Editing an antibody Fv against a CDGSH-type iron-sulfur domain

The target was a CDGSH-type iron sulfur-containing domain. Its site combined strands, loops and a short helix, with charged side chains scattered among hydrophobic ones.

Target sequence: MAEETVKITVRPNGPLRVEGAIHLVDADGQEWDLTGKPAVSLCRCGASEKRPFCDGAHNRVGFQCMTSPGNLT

Starting antibody: VH: QVQLVQSGAEVKKPGSSVKVSCKASGYTGTSNDFSWVRQAPGQGLEWIGGIGTYYGLTNYNAKFQGRVTITVDKSTTTAYMELSSLRSEDTAVYFCAREDADYYEDLMDVWGQGTTVTVSS VL: DIQMTQSPSSLSASVGDRVTITCKASQSIYDDLAWYQQKPGKAPKFLIYAAKYRHSGVPDRFSGSGSGTDFTLTISSLQPEDFATYFCQQNFTSPETFGQGTKLEIK

Co-folded model of the target and the binder:
């Protein structure tokens, strides 16, 4: 069995980049099959056509969110 | 598997317009984002703009501001790029590309064959 | 706009060589960097995303590294089918921009 820390990076004005193995489930507990995908990007802007995954729509809608620990917005 | 097939080569005069089509086949979802990229002879790649098919939202490289219009016809899964006020420096191969639905980035993993546009007097 | 600068502009190498191509961004793009291969007369082929992850079907002799502003593409043992032009591309912010390309020629 493997127990590795997942890294999630909050991109300025963009998605959450998730690196590592995760369980991504919907509200009913059904899982997305992420086999073979070492990294995924999750939408923050709400405009992706592939939600919950990023498709670059944050650039199309001009999403603005610059955030950091201790400086939340 | 998704394939993108573009319209044929065009020869245009300066000041005219060109409209290039890009038809997707093998599409398995309800959404399809398209990007347009060009490559002048012997040169690198230049991003023109993109469009999302669900909302129809576009973004354009400011270099082409006011001269480019990107549209999509959902019923035929065909994207269009129209470039007006053509100049000789617009001579290039124009590519359409789209993101693979199984990849979770703004990544151009499927490309059309390219459409050569030649602008000459 | 974010400028992407590749080096070298061209290089010659032999089959079996290790080849390294660099790409520098004019500002941090985190790891929002892709690599493409383009053969003459063909559309680009996607190789690497997120600076380091191979696209499905890309041979494992291709590897990417870097973050921030400095990135590399490495071909660990050059094969005859690898001579092509290679482009990096940032998708951190609009407009998406490409490096000017690195032409890899077989000696």
């Amino acid at each position: 069995m493997a127990e590795e820390t997942v890294k999630i990076t909050v991109r300025p004005n963009g998605p959450l980049r998730v690196e590592g193995a995760i369980h991504l489930v919907d509200a009913d507990g059904q899982e997305w099959d992420l086999t073979g995908k070492p990294a995924v990007s999750l939408c923050r802007c709400g405009a992706s056509e592939k939600r919950p995954f990023c498709d670059g729509a944050h650039n199309r809608v001009g999403f603005q969110c610059m955030t950091s620990p201790g400086n939340l917005t | 598997q998704v394939q993108l097939v573009q319209s044929g080569a065009e020869v245009k005069k300066p000041g005219s317009s060109v409209k290039v089509s890009c038809k997707a086949s093998g599409y398995t979802g309800t959404s399809n984002d398209f990007s347009w990229v060009r490559q002048a002879p012997g040169q690198g790649l230049e991003w023109i703009g993109g469009i999302g098919t669900y909302y129809g939202l576009t973004n354009y490289n400011a270099k082409f501001q006011g001269r480019v219009t990107i549209t999509v016809d959902k019923s035929t899964t065909t994207a269009y790029m129209e470039l007006s006020s053509l100049r000789s420096e617009d001579t290039a191969v124009y590519f359409c590309a789209r993101e693979d639905a199984d990849y979770y980035e703004d990544l151009m993993d499927v490309w059309g064959q390219g459409t050569t546009v030649t602008v000459s007097s | 706009d974010i400028q992407m600068t590749q080096s070298p502009s061209s290089l010659s190498a032999s089959v079996g060589d290790r080849v390294t191509i660099t790409c520098k961004a004019s500002q941090s793009i985190y790891d929002d960097l892709a690599w493409y291969q383009q053969k003459p007369g063909k559309a680009p082929k996607f190789l690497i995303y997120a600076a380091k992850y191979r696209h499905s079907g890309v041979p494992d002799r291709f590897s990417g590294s870097g973050s921030g502003t400095d990135f590399t593409l490495t071909i660990s043992s050059l094969q005859p089918e690898d001579f092509a032009t290679y482009f990096c591309q940032q998708n951190f912010t609009s407009p998406e921009t490409f490096g000017q390309g690195t032409k890899l020629e077989i000696k």

Numbering is sequential along each chain, and residues without a heavy-chain or light-chain label belong to the target. Initially, the heavy chain met target E49, K50 and R60 and a patch around F53, while the light chain faced R11, R17 and E19. All structures and binding outcomes were computed predictions, untested by experiment.

Trial 1 made heavy-chain Y54K in CDR-H2, where tyrosine lay against target E49 and formed a backbone hydrogen bond to it. Applied to the starting design, the edit was predicted to favor binding and became the running best. Lysine preserved both contacts. Its positive charge probably suited E49, despite the nearby R51.

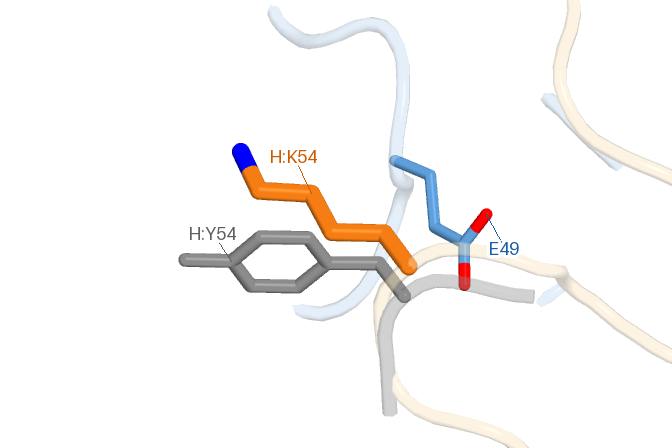
Heavy-chain Y54K beside target E49, with the old side chain gray, the new one orange and the target blue. The close-ups each come from a single predicted structure, whose polar contacts are dashed; the description keeps to bonds found in a majority of the models.

Trial 2 combined heavy-chain Y104F + light-chain E96Y. The CDR-H3 tyrosine touched target L34, K37 and F53; the CDR-L3 glutamate had no stable partner. Predicted affinity improved, and both edits were kept. Phenylalanine settled against R17, A39 and V40 with a backbone hydrogen bond to K50, while heavy-chain Y103 took over L34 and K37. The new light-chain tyrosine lay against target N59 and hydrogen-bonded to it. Either change could have helped.

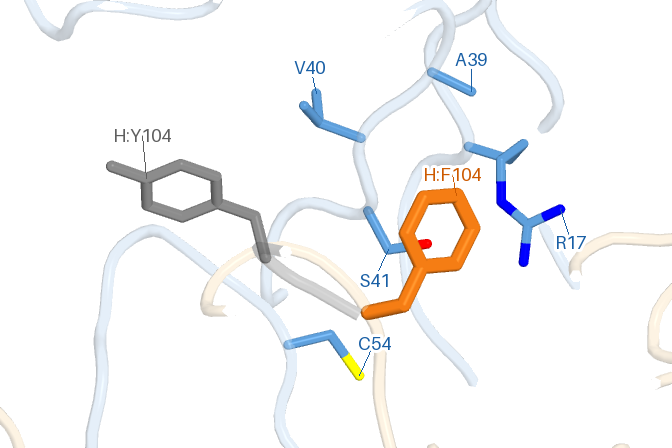
Heavy-chain Y104F near target R17, A39 and V40, with the old binder laid onto the new pose.

Trial 3 paired heavy-chain G52A + light-chain Y96R. The glycine grazed target E49 and R60, and the tyrosine bonded to target N59. The model indicated a weaker interface, so neither was retained. Alanine rested against E49, but arginine found no lasting contact, and neighboring CDR-H2 hydrogen bonds disappeared. Both losing the tyrosine and crowding the loop were plausible costs.

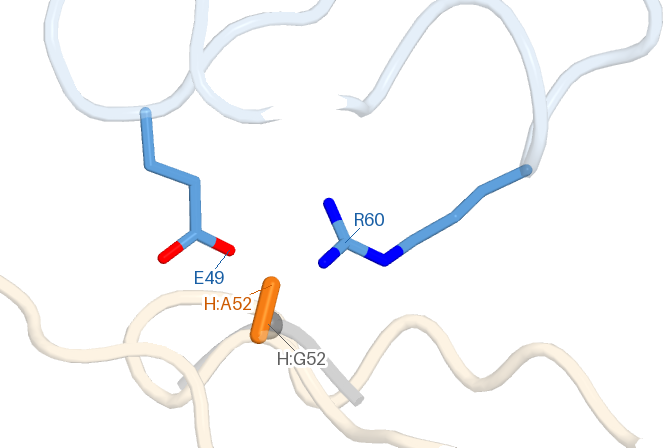
Heavy-chain G52A near target E49 and R60.

Trial 4 made heavy-chain S31E, replacing a CDR-H1 serine that rested on target E49. Following the edit, predicted binding was reduced, and serine stayed. Glutamate only brushed E49 and K50, and hydrogen bonds to both were lost elsewhere. An acid may have been unwelcome so near E49.

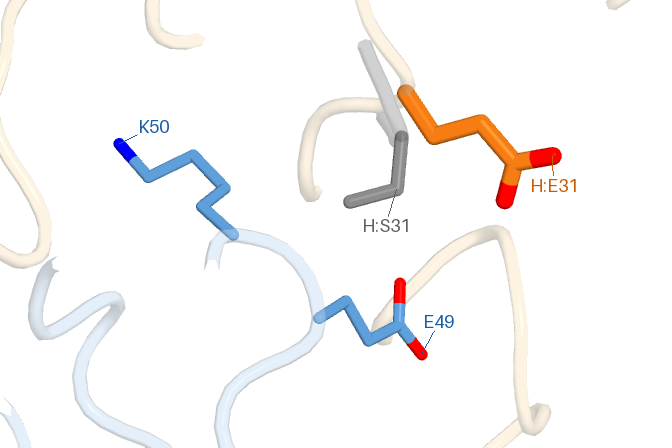
Heavy-chain S31E near target E49 and K50.

Trial 5 introduced heavy-chain T58P + F104Y. The threonine scarcely reached target R60, while the phenylalanine contacted R17, A39 and V40. The pair was flagged as probably looser in the model and dropped. Tyrosine returned to L34, K37 and F53 without the backbone bond to K50, and proline remained peripheral. The CDR-H3 rearrangement or proline's backbone constraint could have been responsible.

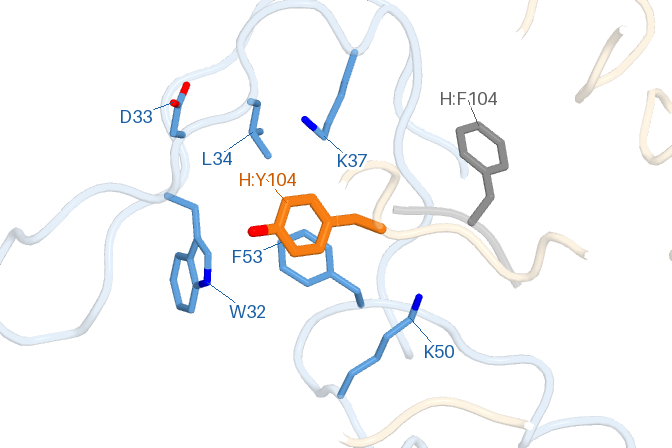
Heavy-chain F104Y near target L34, K37 and F53, with the old binder laid onto the new pose.

Trial 6 tested heavy-chain E105K + light-chain I29V. The glutamate formed a salt bridge with target R17, hydrogen-bonded to S41 and touched C54 through G56; the isoleucine grazed R11. Applied to the running best, the pair disfavored predicted binding and was rejected. Lysine retained only the C54 and D55 contacts, and valine had no steady partner. Reversing the charge that had paired with R17 was the likelier cost.

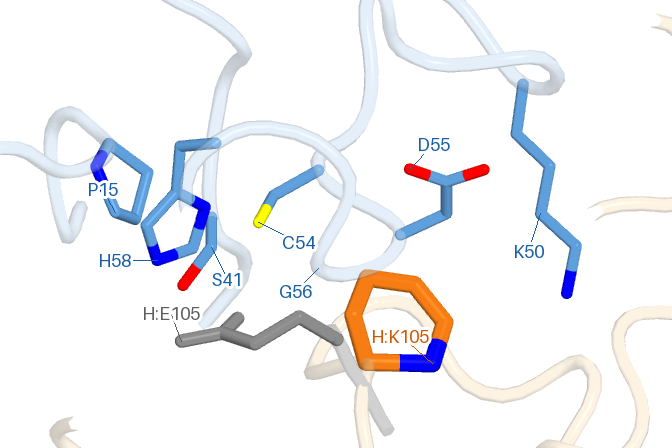
Heavy-chain E105K near target S41, C54, D55 and G56.

Trial 7 joined heavy-chain T53Y + light-chain D32R. The threonine made a backbone hydrogen bond to target E49, and the CDR-L1 aspartate formed salt bridges with R11 and R17. Predicted affinity was severely compromised, and the running best stood. The backbone bond survived, but both bridges vanished as the new arginine lay against R11. Charge repulsion probably contributed heavily.

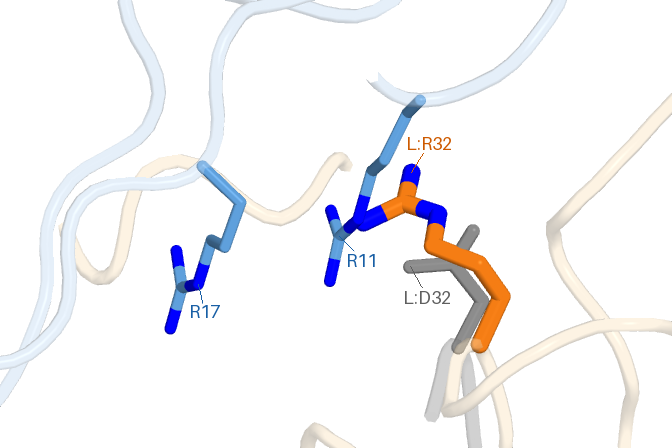
Light-chain D32R near target R11 and R17.

Trial 8 combined heavy-chain Y103P + light-chain Y30R + D32A + Y53F. The heavy-chain tyrosine contacted target L34, K37, V40 and F53 and paired backbones with S41. The light-chain residues respectively touched P12, bridged to R11 and R17, and bonded to E19 while covering P38 and A39. Following these edits, predicted binding was greatly reduced, and none was kept. The model could not place the antibody reliably, so no new contacts could be read or any single edit blamed.

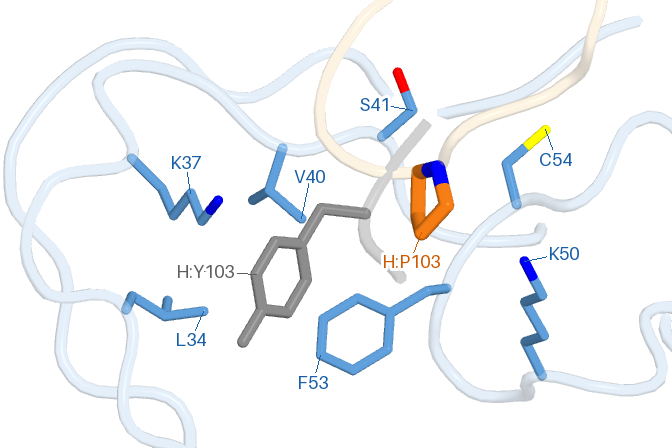
Heavy-chain Y103P with target L34, K37, V40, S41 and F53.

Trial 9 made heavy-chain G52E + L57W + Y103W + light-chain F92M. The glycine skimmed target E49 and R60, the leucine met R60, and the tyrosine covered the F53 patch. The phenylalanine touched P12 and made a backbone hydrogen bond to target N59. The model marked the set as probably looser, and it was discarded. The tryptophans preserved most contacts, though not L34, while glutamate hardly engaged. Methionine lost both of phenylalanine's interactions, one possible cause among several.

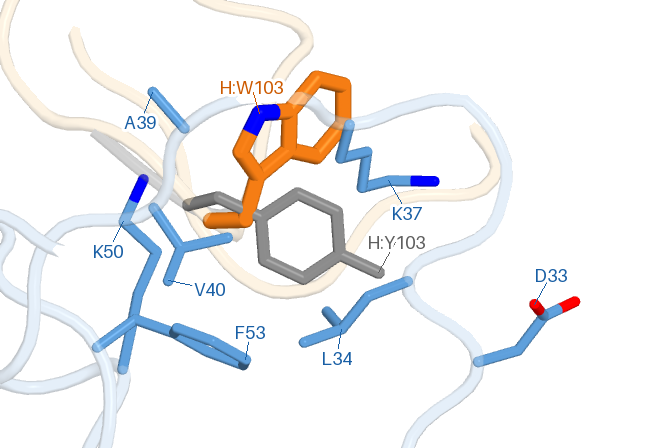
Heavy-chain Y103W near target L34, K37, V40 and F53.

Trial 10 introduced heavy-chain D100E + A101T in CDR-H3. The aspartate lacked a stable target contact, and the alanine made a backbone hydrogen bond to target K50. Applied to the running best, the pair favored predicted binding and was carried forward. Glutamate remained unengaged and threonine kept the same bond, so the contacts did not explain the gain.

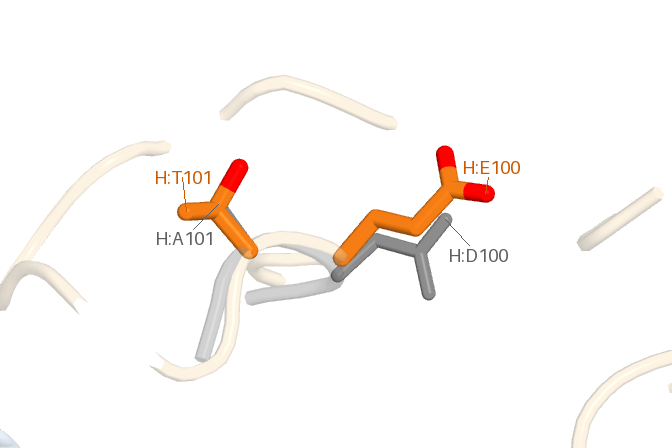
Heavy-chain D100E + A101T, with no target residue close enough to be drawn.

Trial 11 tested heavy-chain Y103R + F104S, replacing rings that together covered target R17, K37, A39, V40 and F53. Computed affinity fell sharply, and both rings stayed. Arginine and serine made only glancing contacts and lost the backbone bonds to S41 and K50. The aromatic pair had probably both filled this surface and positioned the loop.

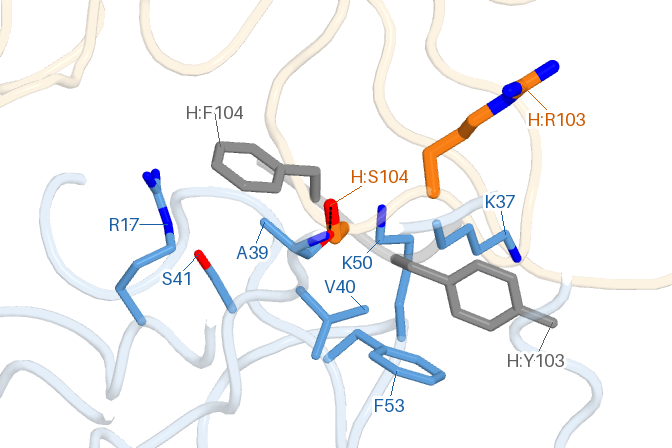
Heavy-chain Y103R + F104S near target R17, K37, V40 and F53.

Trial 12 made light-chain D31Q + Y53D. The aspartate bridged to target R11 and R17; the CDR-L2 tyrosine bonded to E19 and lay over P38 and A39. The model indicated a much weaker interface, and the pair was dropped. Glutamine had no consistent contact, while the new aspartate reached R17 but sat near acidic E19. That bridge apparently could not repay the lost bridges and packing.

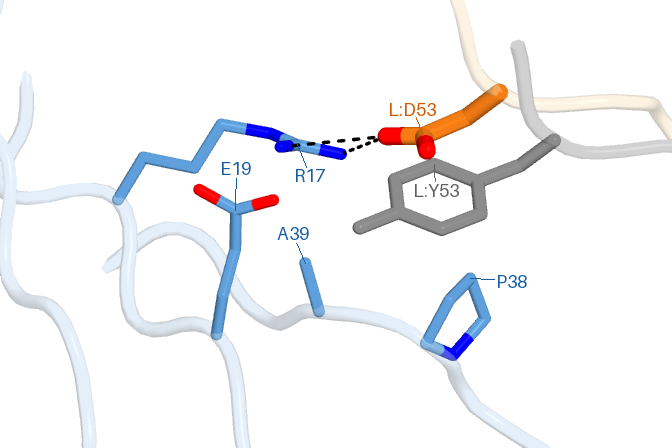
Light-chain Y53D near target R17, E19, P38 and A39.

Trial 13 made heavy-chain T53S, where threonine formed a backbone hydrogen bond to target E49. Following the edit, predicted binding was essentially unaltered, and the running best kept threonine. Serine made the same bond, suggesting that the methyl group mattered little.

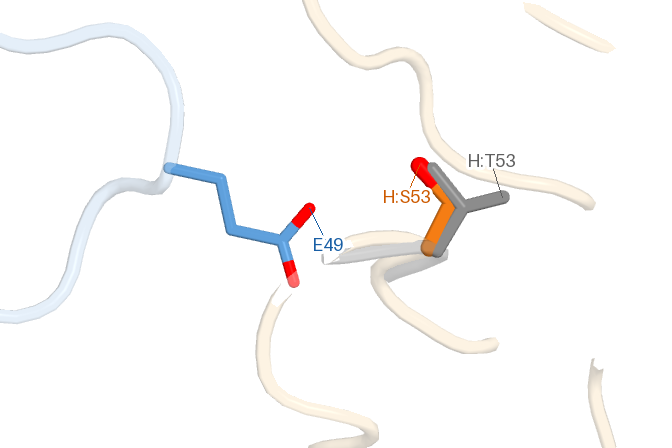
Heavy-chain T53S beside target E49.

Trial 14 tested light-chain Y96Q, replacing the tyrosine hydrogen-bonded to target N59. The prediction flagged it as probably looser than the running best, and it was rejected. Glutamine could form hydrogen bonds in principle but, like glutamate and arginine before it, held no stable contact. Tyrosine's rigid reach seemed to suit this position.

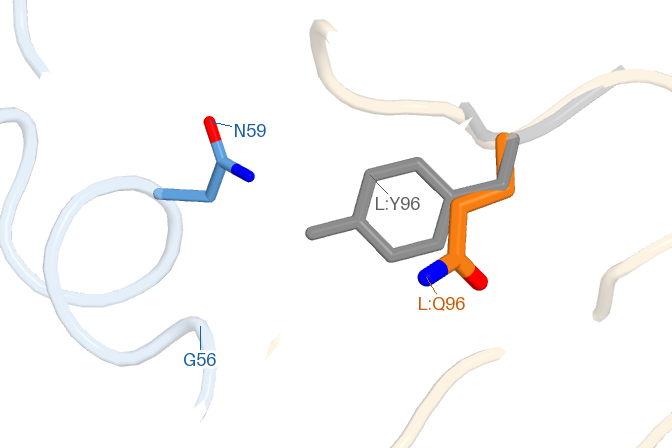
Light-chain Y96Q near target G56 and N59.

Trial 15 combined heavy-chain D33Y + T53S + light-chain N91I + T93S. The CDR-H1 aspartate bridged to target R60 but lay near acidic E49 and D55. The heavy-chain threonine bonded to E49, and both light-chain residues brushed target N59. Predicted affinity improved, and all four edits were adopted. Tyrosine rested against R60, while the other edited positions kept their contacts. Relief of repulsion may have outweighed the lost salt bridge, although that edit was never isolated.

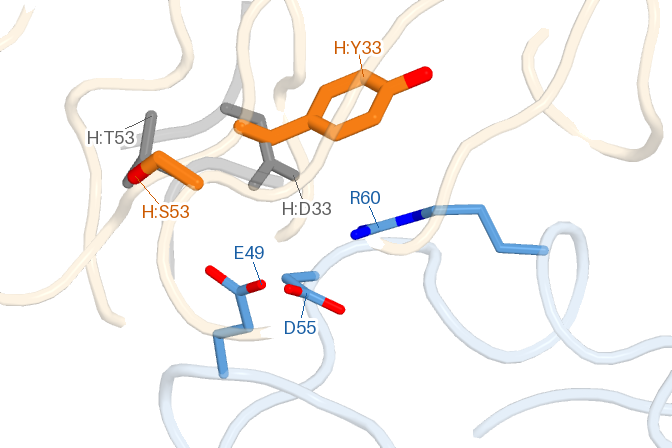
Heavy-chain D33Y + T53S near target E49, D55 and R60.

Trial 16 paired heavy-chain G52E + light-chain F92V. The glycine lay just within reach of target E49 and R60, and the phenylalanine contacted target P12 and N59. The modelled interface weakened greatly, so neither was retained. Valine kept the backbone bond to N59 but lost P12. Glutamate pressed against E49 and R60, and neighboring backbone bonds to E49 disappeared, suggesting that its bulk and charge disturbed CDR-H2.

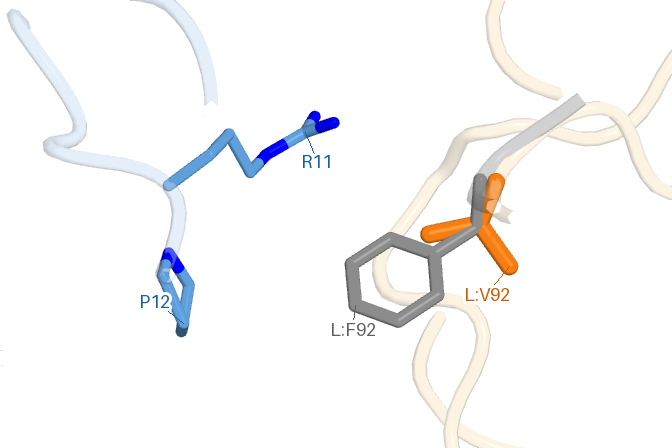
Light-chain F92V near target R11 and P12.

Trial 17 introduced heavy-chain N32Y + Y33H + F104Y + L107G. The asparagine and leucine grazed target E49 and D55 respectively, the tyrosine met R60, and the phenylalanine covered R17, A39 and V40. Following these edits, predicted binding was reduced, and the set was dropped. Histidine hydrogen-bonded to D55 and R60, while heavy-chain Y32 and G107 had no steady partners. Heavy-chain Y104 stayed on phenylalanine's patch this time, but it and heavy-chain E99 and D102 lost their bonds to K50, possibly outweighing the gains.

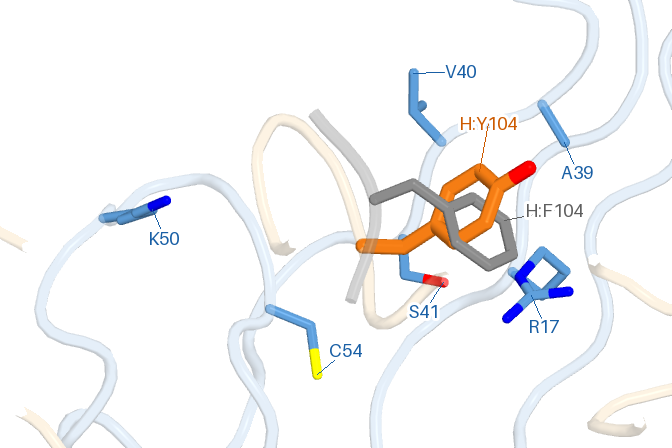
Heavy-chain F104Y near target R17, A39, V40, S41 and K50.

Trial 18 made heavy-chain S31D + T58Y, at positions that only skimmed target K50 and R60 respectively. The pair was flagged as probably looser in the model and set aside. Both replacements remained marginal, and heavy-chain E99 lost contact with D55. The contacts gave no clear explanation, though an acid near E49 may again have been unfavorable.

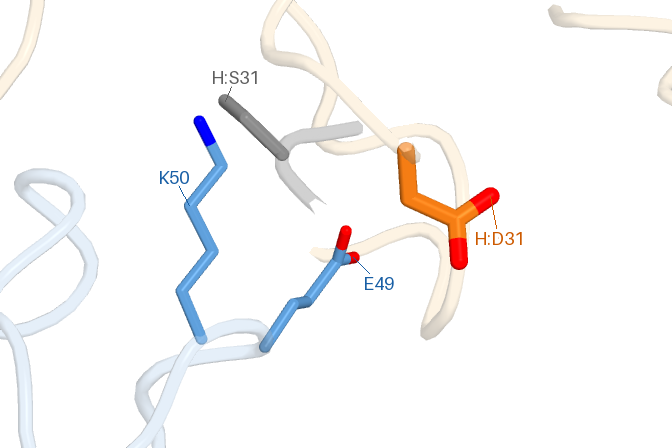
Heavy-chain S31D near target E49 and K50.

The overall best was the design from trial 15, predicted to bind far better than the start, with a confidently modelled interface. It carried heavy-chain D33Y + T53S + Y54K + D100E + A101T + Y104F and light-chain N91I + T93S + E96Y.

Final antibody: VH: QVQLVQSGAEVKKPGSSVKVSCKASGYTGTSNYFSWVRQAPGQGLEWIGGIGSKYGLTNYNAKFQGRVTITVDKSTTTAYMELSSLRSEDTAVYFCAREETDYFEDLMDVWGQGTTVTVSS VL: DIQMTQSPSSLSASVGDRVTITCKASQSIYDDLAWYQQKPGKAPKFLIYAAKYRHSGVPDRFSGSGSGTDFTLTISSLQPEDFATYFCQQIFSSPYTFGQGTKLEIK

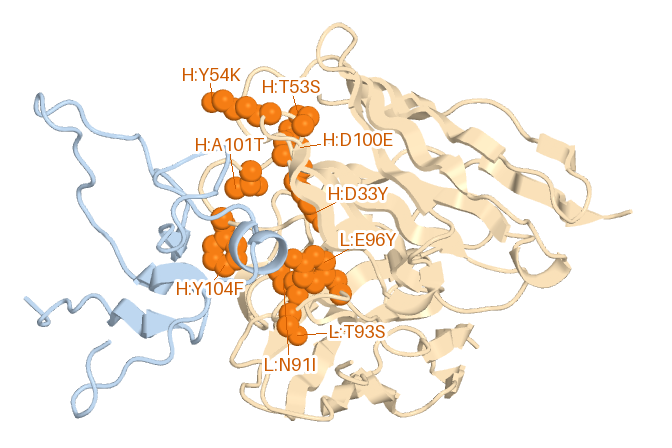
The final complex, with the target pale blue, the binder pale orange and side chains differing from the start as orange spheres.

The predictions favored an aromatic center, with heavy-chain Y103 on target L34, K37 and F53, and heavy-chain F104 on R17, A39 and V40. Around it they favored acids facing basic residues: light-chain D31 and D32 toward R11 and R17, heavy-chain E105 toward R17, and heavy-chain E99 toward K50. Further rings completed the interface, with light-chain Y53 at target E19 and P38, light-chain F92 at P12, light-chain Y96 at target N59 and heavy-chain Y33 at R60. Beside E49, the preferred heavy-chain loop made backbone hydrogen bonds and had glycine at 52, serine or threonine at 53, and lysine at 54.

The predictions disfavored acids at heavy-chain 31 and 52, positive charges at heavy-chain 105 and light-chain 32, and removal of the contacting rings. Single edits supported heavy-chain K54, light-chain Y96 and avoiding glutamate at heavy-chain 31; the other preferences rested on grouped edits or modelled contacts and were less certain.